Mutating a minibinder against an IclR-type helix-turn-helix protein

A threonine sits amid the alanines and leucines of one target helix, a small polar side chain on a largely hydrophobic surface. The target is an HTH iclR-type domain-containing protein from Actinomycetes, possibly a single domain of it, and the binder has 71 residues in three helices. All structures and binding outcomes here are computed, not measured.

Target sequence: MSEIFPDKFTPIERTIVGEAAALLALLGSHSMSVGQLYTEHRQTEASSTYDSFAAALTLLYGAGVLDYRDQIVRVT

Starting binder: MSEEEREKILAAKRAAGLKRLREKLEVDPEEAKKRIEKFLGTGVFKPEYEEYLKKFFKTTFKTLIEIIENQ

Folding the sequences together gives this model.
Amino acid sequence: MSEIFPDKFTPIERTIVGEAAALLALLGSHSMSVGQLYTEHRQTEASSTYDSFAAALTLLYGAGVLDYRDQIVRVT
Amino acid sequence: MSEEEREKILAAKRAAGLKRLREKLEVDPEEAKKRIEKFLGTGVFKPEYEEYLKKFFKTTFKTLIEIIENQ
Repeated sequence: MSEIFPDKFTPIERTIVGEAAALLALLGSHSMSVGQLYTEHRQTEASSTYDSFAAALTLLYGAGVLDYRDQIVRVT
Repeated sequence: MSEEEREKILAAKRAAGLKRLREKLEVDPEEAKKRIEKFLGTGVFKPEYEEYLKKFFKTTFKTLIEIIENQ
């Protein structure tokens, strides 16, 4: 479950930043489709929603750490 | 696997990813805006997600980056 911002009761790893970090770790040095990434992400984070996944993935791309082409993402 | 063990594995995974995210973070504000709009414009997500995420990151992106940088 991902919140937007950390606070007194929500550490950073339980926010959308934490979810983005998990996606980056899952990708490693691989390339995979967005659909495959979501499927694999949910194997360890079964409570993740597509909404939070989409936000986390978009955060990574905006931060300059992902490339995207033809449904495939990889770490730059 | 117990719930406690699962939570520890997840926490370790997120910690490793956060370190890597900080190491690779490369953000110019105007470039980030262009990157987000380009990414969403590819049709990666449904159109209603595109508009929502554009608005969402307009007000949150800078704060999230500062949080990442200060961890």

Each mutant is built on and compared with the reference, the best design so far. Mutated residues are always the binder's, and the residues they touch are the target's.

The first mutant has glutamine in place of Arg14, glutamate in place of Leu25 and serine in place of Glu26, all in helix 1. Arg14 forms a salt bridge with target Glu45, and the others contact Ala63. The complex is predicted to form about as readily, so the reference stays. Those contacts go, but a new hydrogen bond from Gln14 to the target's Gly18 backbone may compensate.

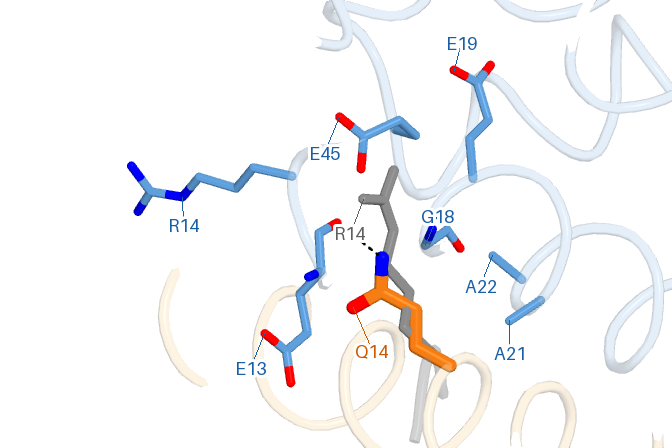
Glutamine (orange) in place of Arg14 (gray), with target Glu13, Gly18, Ala22 and Glu45 (blue). Throughout, dashed lines are the polar contacts of just the one model drawn; the discussion ignores those that don't recur across predictions.

Next come alanines in place of Gly17, which grazes target Ala21 and Leu24, and of loop residue Val44, which rests on Val34 and Tyr68. Per the model, this probably enhances recognition, and both are carried forward. The pose shifts, Ala17 packs against Ala21 and Leu24, and the Ala44 backbone hydrogen-bonds to target Gln71. Either mutation could be responsible.

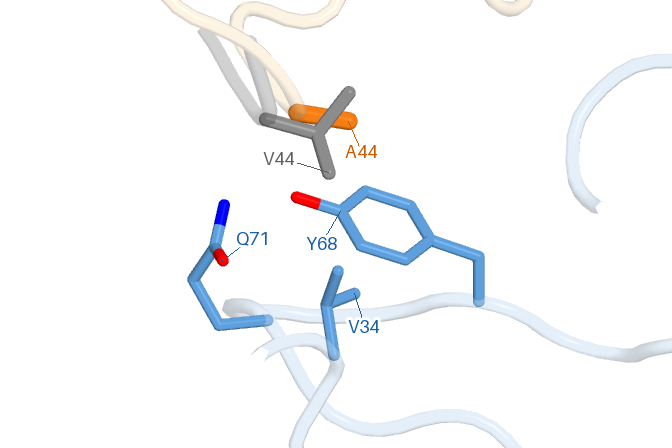
Alanine in place of Val44, with target Val34, Tyr68 and Gln71.

Arginine goes in place of Lys13, which brushes target Ala25, and isoleucine in place of Leu64, which meets Glu13 and Ile16 from helix 3. Predicted affinity improves, and this becomes the reference. Ile64 keeps the same partners, while Arg13 packs against Ala25 and hydrogen-bonds to its backbone. Arginine's longer reach may help, though its effect is not isolated.

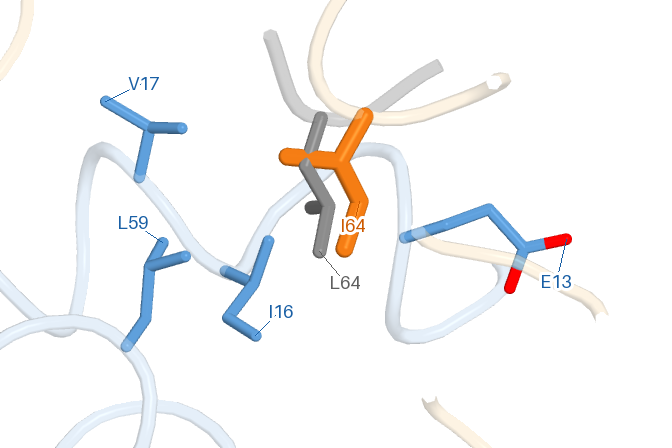
Isoleucine in place of Leu64, with target Glu13, Ile16, Val17 and Leu59.

With isoleucine in place of Arg20, which lies on target Val65, and valine in place of Ile36, which spans Thr58 and Gly62 from helix 2, modelled engagement is far worse than the reference's. Ile20 only skims Leu24 and Val36 loses Gly62, so both may be too short.

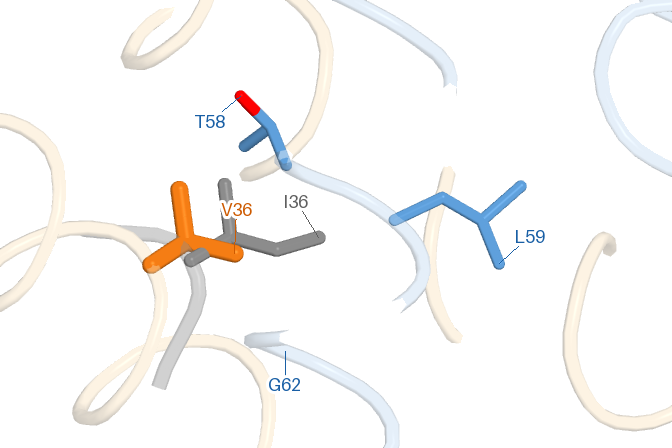
Valine in place of Ile36, with target Thr58, Leu59 and Gly62.

If those same contacts are probed with histidine in place of Arg20 and serine in place of Ile36, the complex is expected to form less readily. His20 hardly reaches Val65. Ser36 hydrogen-bonds to the Thr58 backbone, apparently too little to repay the lost packing.

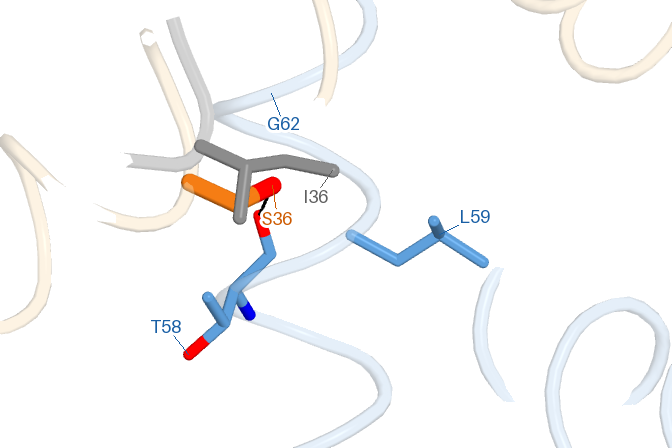
Serine in place of Ile36, with target Thr58, Leu59 and Gly62.

Another mutant has lysine in place of Arg13, tyrosine in place of Lys24 and threonine in place of Ile64. The originals touch target Ala25, Ala63 and Val65, and Glu13 and Ile16, respectively. The model suggests greatly impaired recognition. The Ala25 hydrogen bond goes, Tyr24 keeps only Ala63, and Thr64 makes little contact, so the damage may be shared.

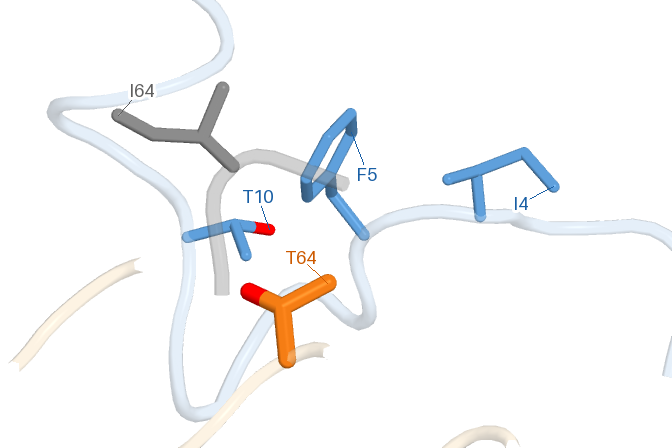
Threonine in place of Ile64, with the old binder laid onto the new pose beside target Ile4, Phe5 and Thr10.

In helix 3, tryptophan goes in place of Leu53, which covers target Ala54 and Ala55, and leucine in place of Phe56, which touches Ile12, Glu13 and Ala55. Computed affinity declines sharply. Trp53 finds no stable contact, perhaps being too bulky, and Leu56 trades Ile12 and Glu13 for Asp51.

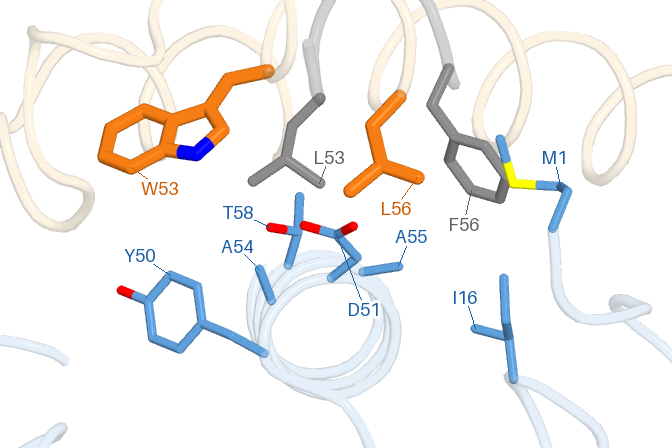
Tryptophan in place of Leu53 and leucine in place of Phe56, with target Asp51, Ala54 and Ala55.

Glycine returns in place of Ala17, which sits on target Ala21 and Leu24, alongside leucine in place of Tyr49, which packs against Tyr50 and hydrogen-bonds to Asp51. The target is predicted to be engaged less well. The pose shifts, and Leu49 gains Ala54 but loses the hydrogen bond. Gly17 makes only glancing contact, which may loosen helix 1.

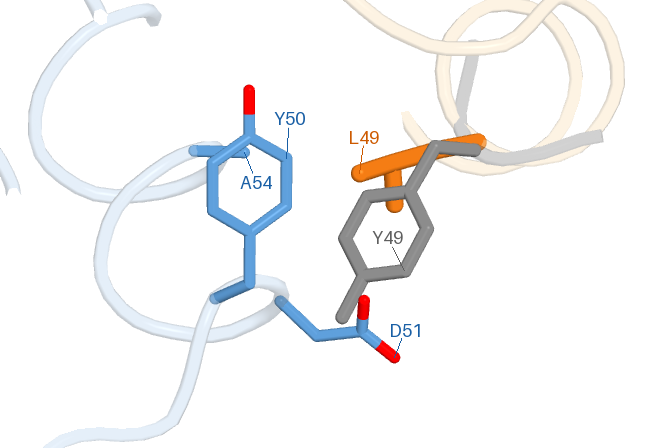
Leucine in place of Tyr49, with target Tyr50, Asp51 and Ala54.

Ile64 rests on target Glu13 and Ile16, and Ile67 on target Arg14. With glutamine in place of Ile64 and aspartate in place of Ile67, the modelled complex forms less readily. Gln64 hydrogen-bonds to the target's N-terminal segment and Asp67 has no lasting partner, suggesting that polar groups substitute poorly for packing here.

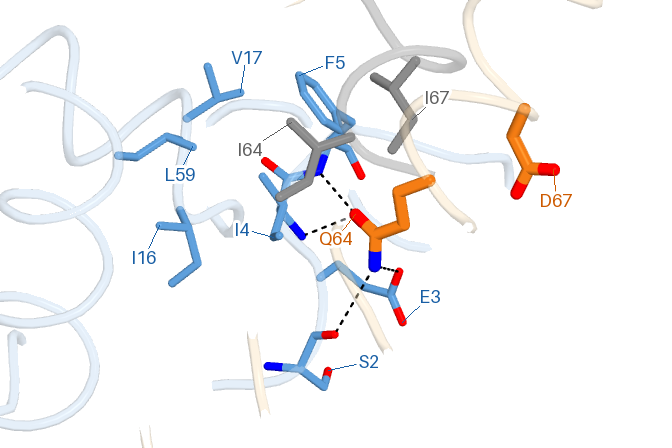
Glutamine in place of Ile64 and aspartate in place of Ile67, with target Glu3, Ile4, Phe5 and Ile16.

Leucine in place of Arg20 and proline in place of Lys24 alter two residues lying on target Val65. Per the model, recognition probably suffers badly. Neither newcomer reaches Val65, and proline, lacking an amide hydrogen, may also strain helix 1.

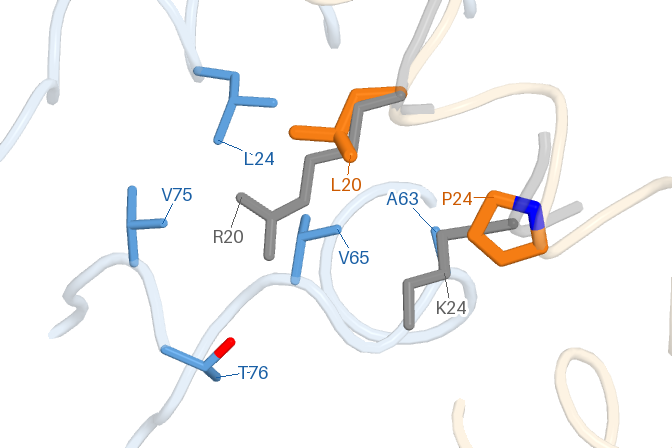
Leucine in place of Arg20 and proline in place of Lys24, with target Leu24, Ala63 and Val65.

Next are lysine in place of Arg13 and valines in place of Leu25 and Ile36. The originals contact target Ala25, Leu59 and Ala63, and Thr58 and Gly62, respectively. Predicted affinity falls steeply. The contacts with Ala25, Leu59 and Gly62 go, plausibly because each side chain is shorter.

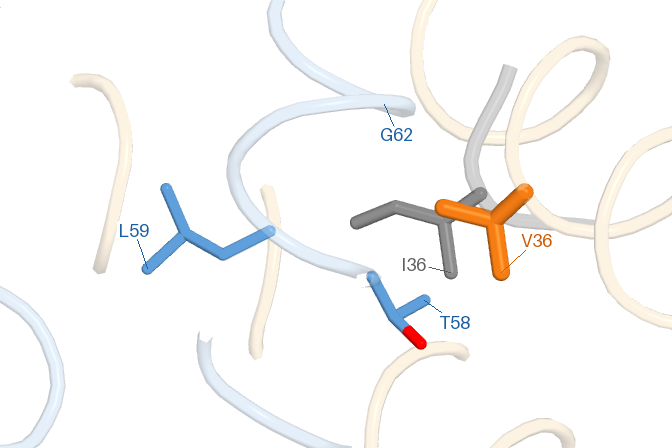
Valine in place of Ile36, with target Thr58, Leu59 and Gly62.

Arginine goes in place of Lys38, which grazes target Tyr61, and valine in place of Phe57, which nestles among Ile16, Ala55, Thr58 and Leu59. Modelled engagement is far worse. Neither new residue holds a contact, and the lost ring is the likelier cause, since Lys38 touches so little.

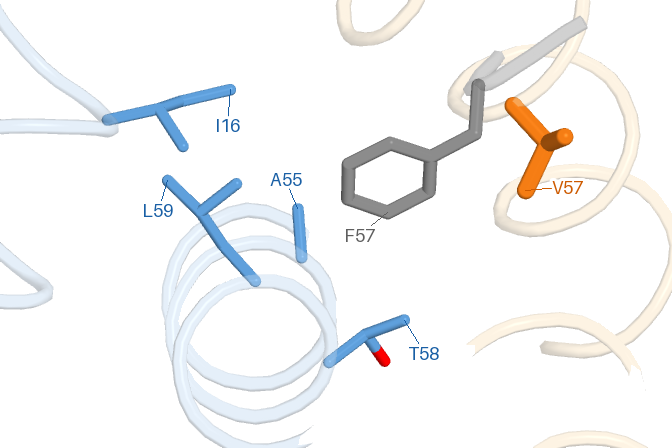
Valine in place of Phe57, with target Ile16, Ala55, Thr58 and Leu59.

If helix 2 takes leucine in place of Ala32, which skims target Gly62, and phenylalanine in place of Leu40, which meets Thr58, the complex is predicted to form much less readily. Both pack against those partners, so local contacts do not explain it. Added bulk may disturb the fit elsewhere, as binder Ala44 loses its hydrogen bond.

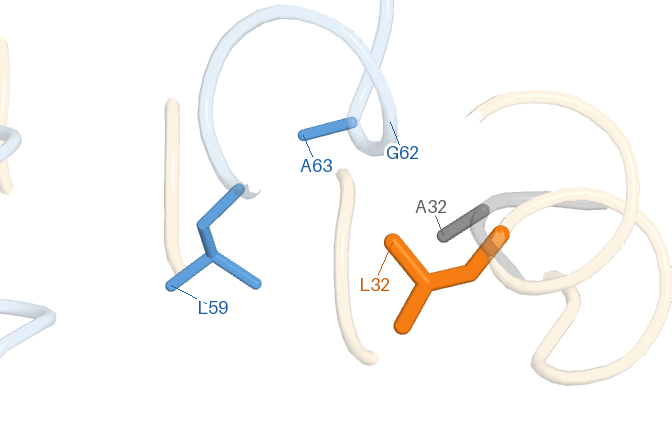
Leucine in place of Ala32, with target Leu59, Gly62 and Ala63.

Isoleucine in place of Ala17 comes with valine in place of Ala44 and leucine in place of Phe45. Ala17 touches target Ala21 and Leu24, Ala44 bonds to Gln71, and Phe45 covers Tyr50, Ala54 and Leu57. The model indicates severely impaired recognition. The pose shifts, the Gln71 bond goes and Leu45 retains only Ala54. Crowding by Ile17 or a looser loop could be responsible.

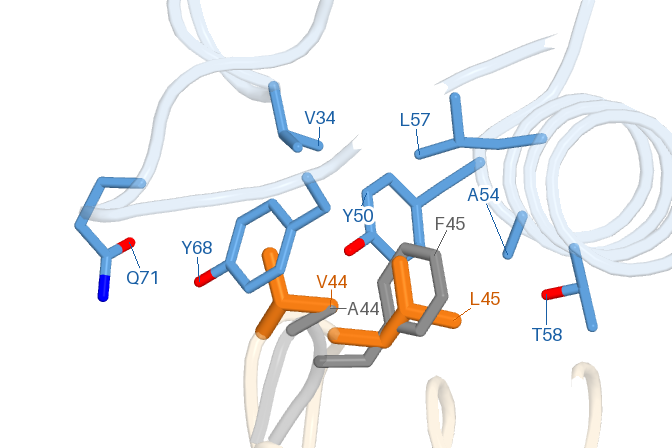
Valine in place of Ala44 and leucine in place of Phe45, with target Tyr50, Ala54, Leu57, Tyr68 and Gln71.

Leucine goes in place of Phe56, which contacts target Ile12, Glu13 and Ala55, and serine in place of Phe61, which brushes Leu59. Computed affinity drops sharply. Leu56 meets only Ile4, and Ser61 has no steady partner. Again leucine fails to reach Ile12 and Glu13, hinting that the ring matters.

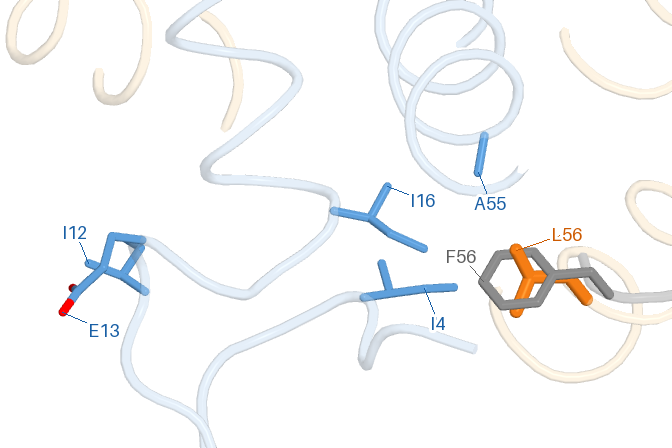
Leucine in place of Phe56, with target Ile4, Ile12, Glu13 and Ala55.

Alanine in place of Leu40 and tyrosine in place of Phe57 change two neighbours of target Thr58. Predicted engagement is far worse than the reference's. No reliable pose emerges, so contacts cannot be read, but a cavity and a buried hydroxyl are plausible costs.

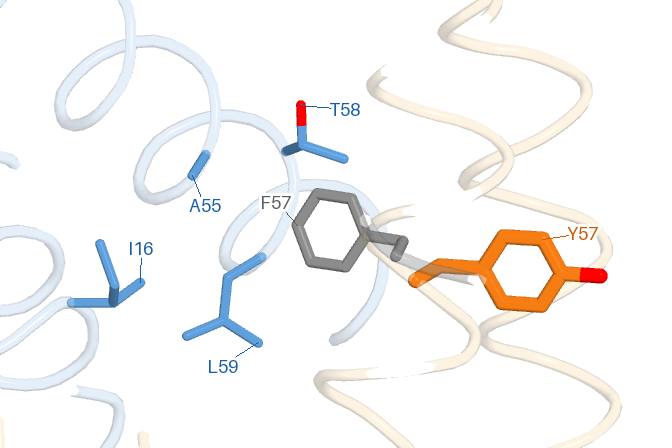
Tyrosine in place of Phe57, with target Ile16, Ala55, Thr58 and Leu59.

With aspartate in place of Ala17, which faces target Ala21 and Leu24, and valine in place of Phe39, which lies against Thr58, Tyr61 and Tyr68, the complex is expected to form far less readily. The pose shifts, Asp17 loses Leu24 and Val39 loses Thr58. A charge on a nonpolar patch and a missing ring could both hurt.

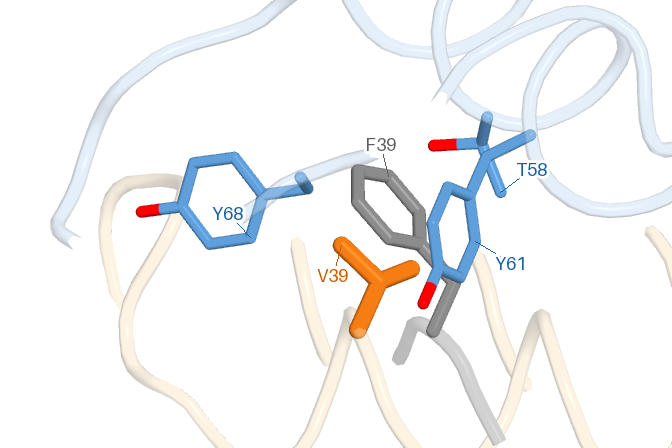
Valine in place of Phe39, with target Thr58, Tyr61 and Tyr68.

Helix 3 then takes leucine in place of Tyr49, asparagine in place of Thr60 and leucine in place of Ile68. The originals touch target Tyr50 and Asp51, Glu13, and Val17, respectively. Per the model, recognition probably improves, and all three are kept. Those partners remain, with Leu49 exchanging the Asp51 hydrogen bond for packing against Ala54. No single mutation can be credited, though the earlier setback with Leu49 now looks more attributable to Gly17.

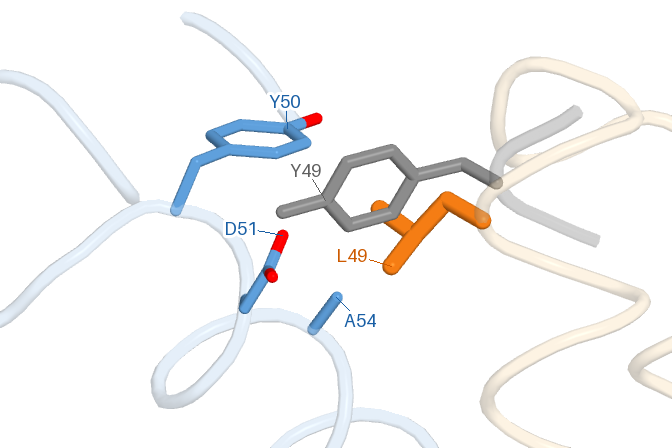
Leucine in place of Tyr49, with target Tyr50, Asp51 and Ala54.

This mutant is the best overall, carrying Arg13, Ala17, Ala44, Leu49, Asn60, Ile64 and Leu68. It is predicted to bind far better than the start, with a confidently modelled interface.

Final binder: MSEEEREKILAARRAAALKRLREKLEVDPEEAKKRIEKFLGTGAFKPELEEYLKKFFKTNFKTIIEILENQ

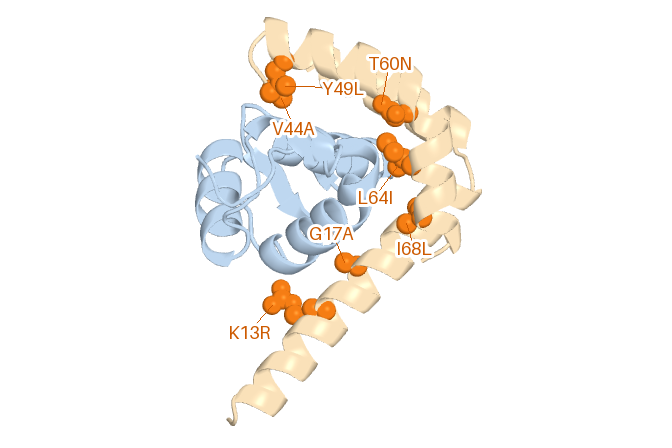
The final complex, with the target pale blue, the binder pale orange and side chains that differ from the start as orange spheres.

The predictions favor a closely fitted hydrophobic collar around target Thr58, built from binder Ile36, Phe39, Leu40 and Phe57 and extended by Phe45, Leu49, Leu53 and Phe56. Around it they favor alanine at binder positions 17 and 44, long side chains at 13, 20 and 24 to reach target Ala25 and Val65, and aliphatic ones at 64, 67 and 68 against target Ile16 and Val17. Because the mutations come in groups, each preference is an inference. On that evidence, avoid trimming the interface phenylalanines or Ile36, adding bulk opposite the target's alanines and Gly62, putting proline in helix 1, or placing polar groups on nonpolar patches.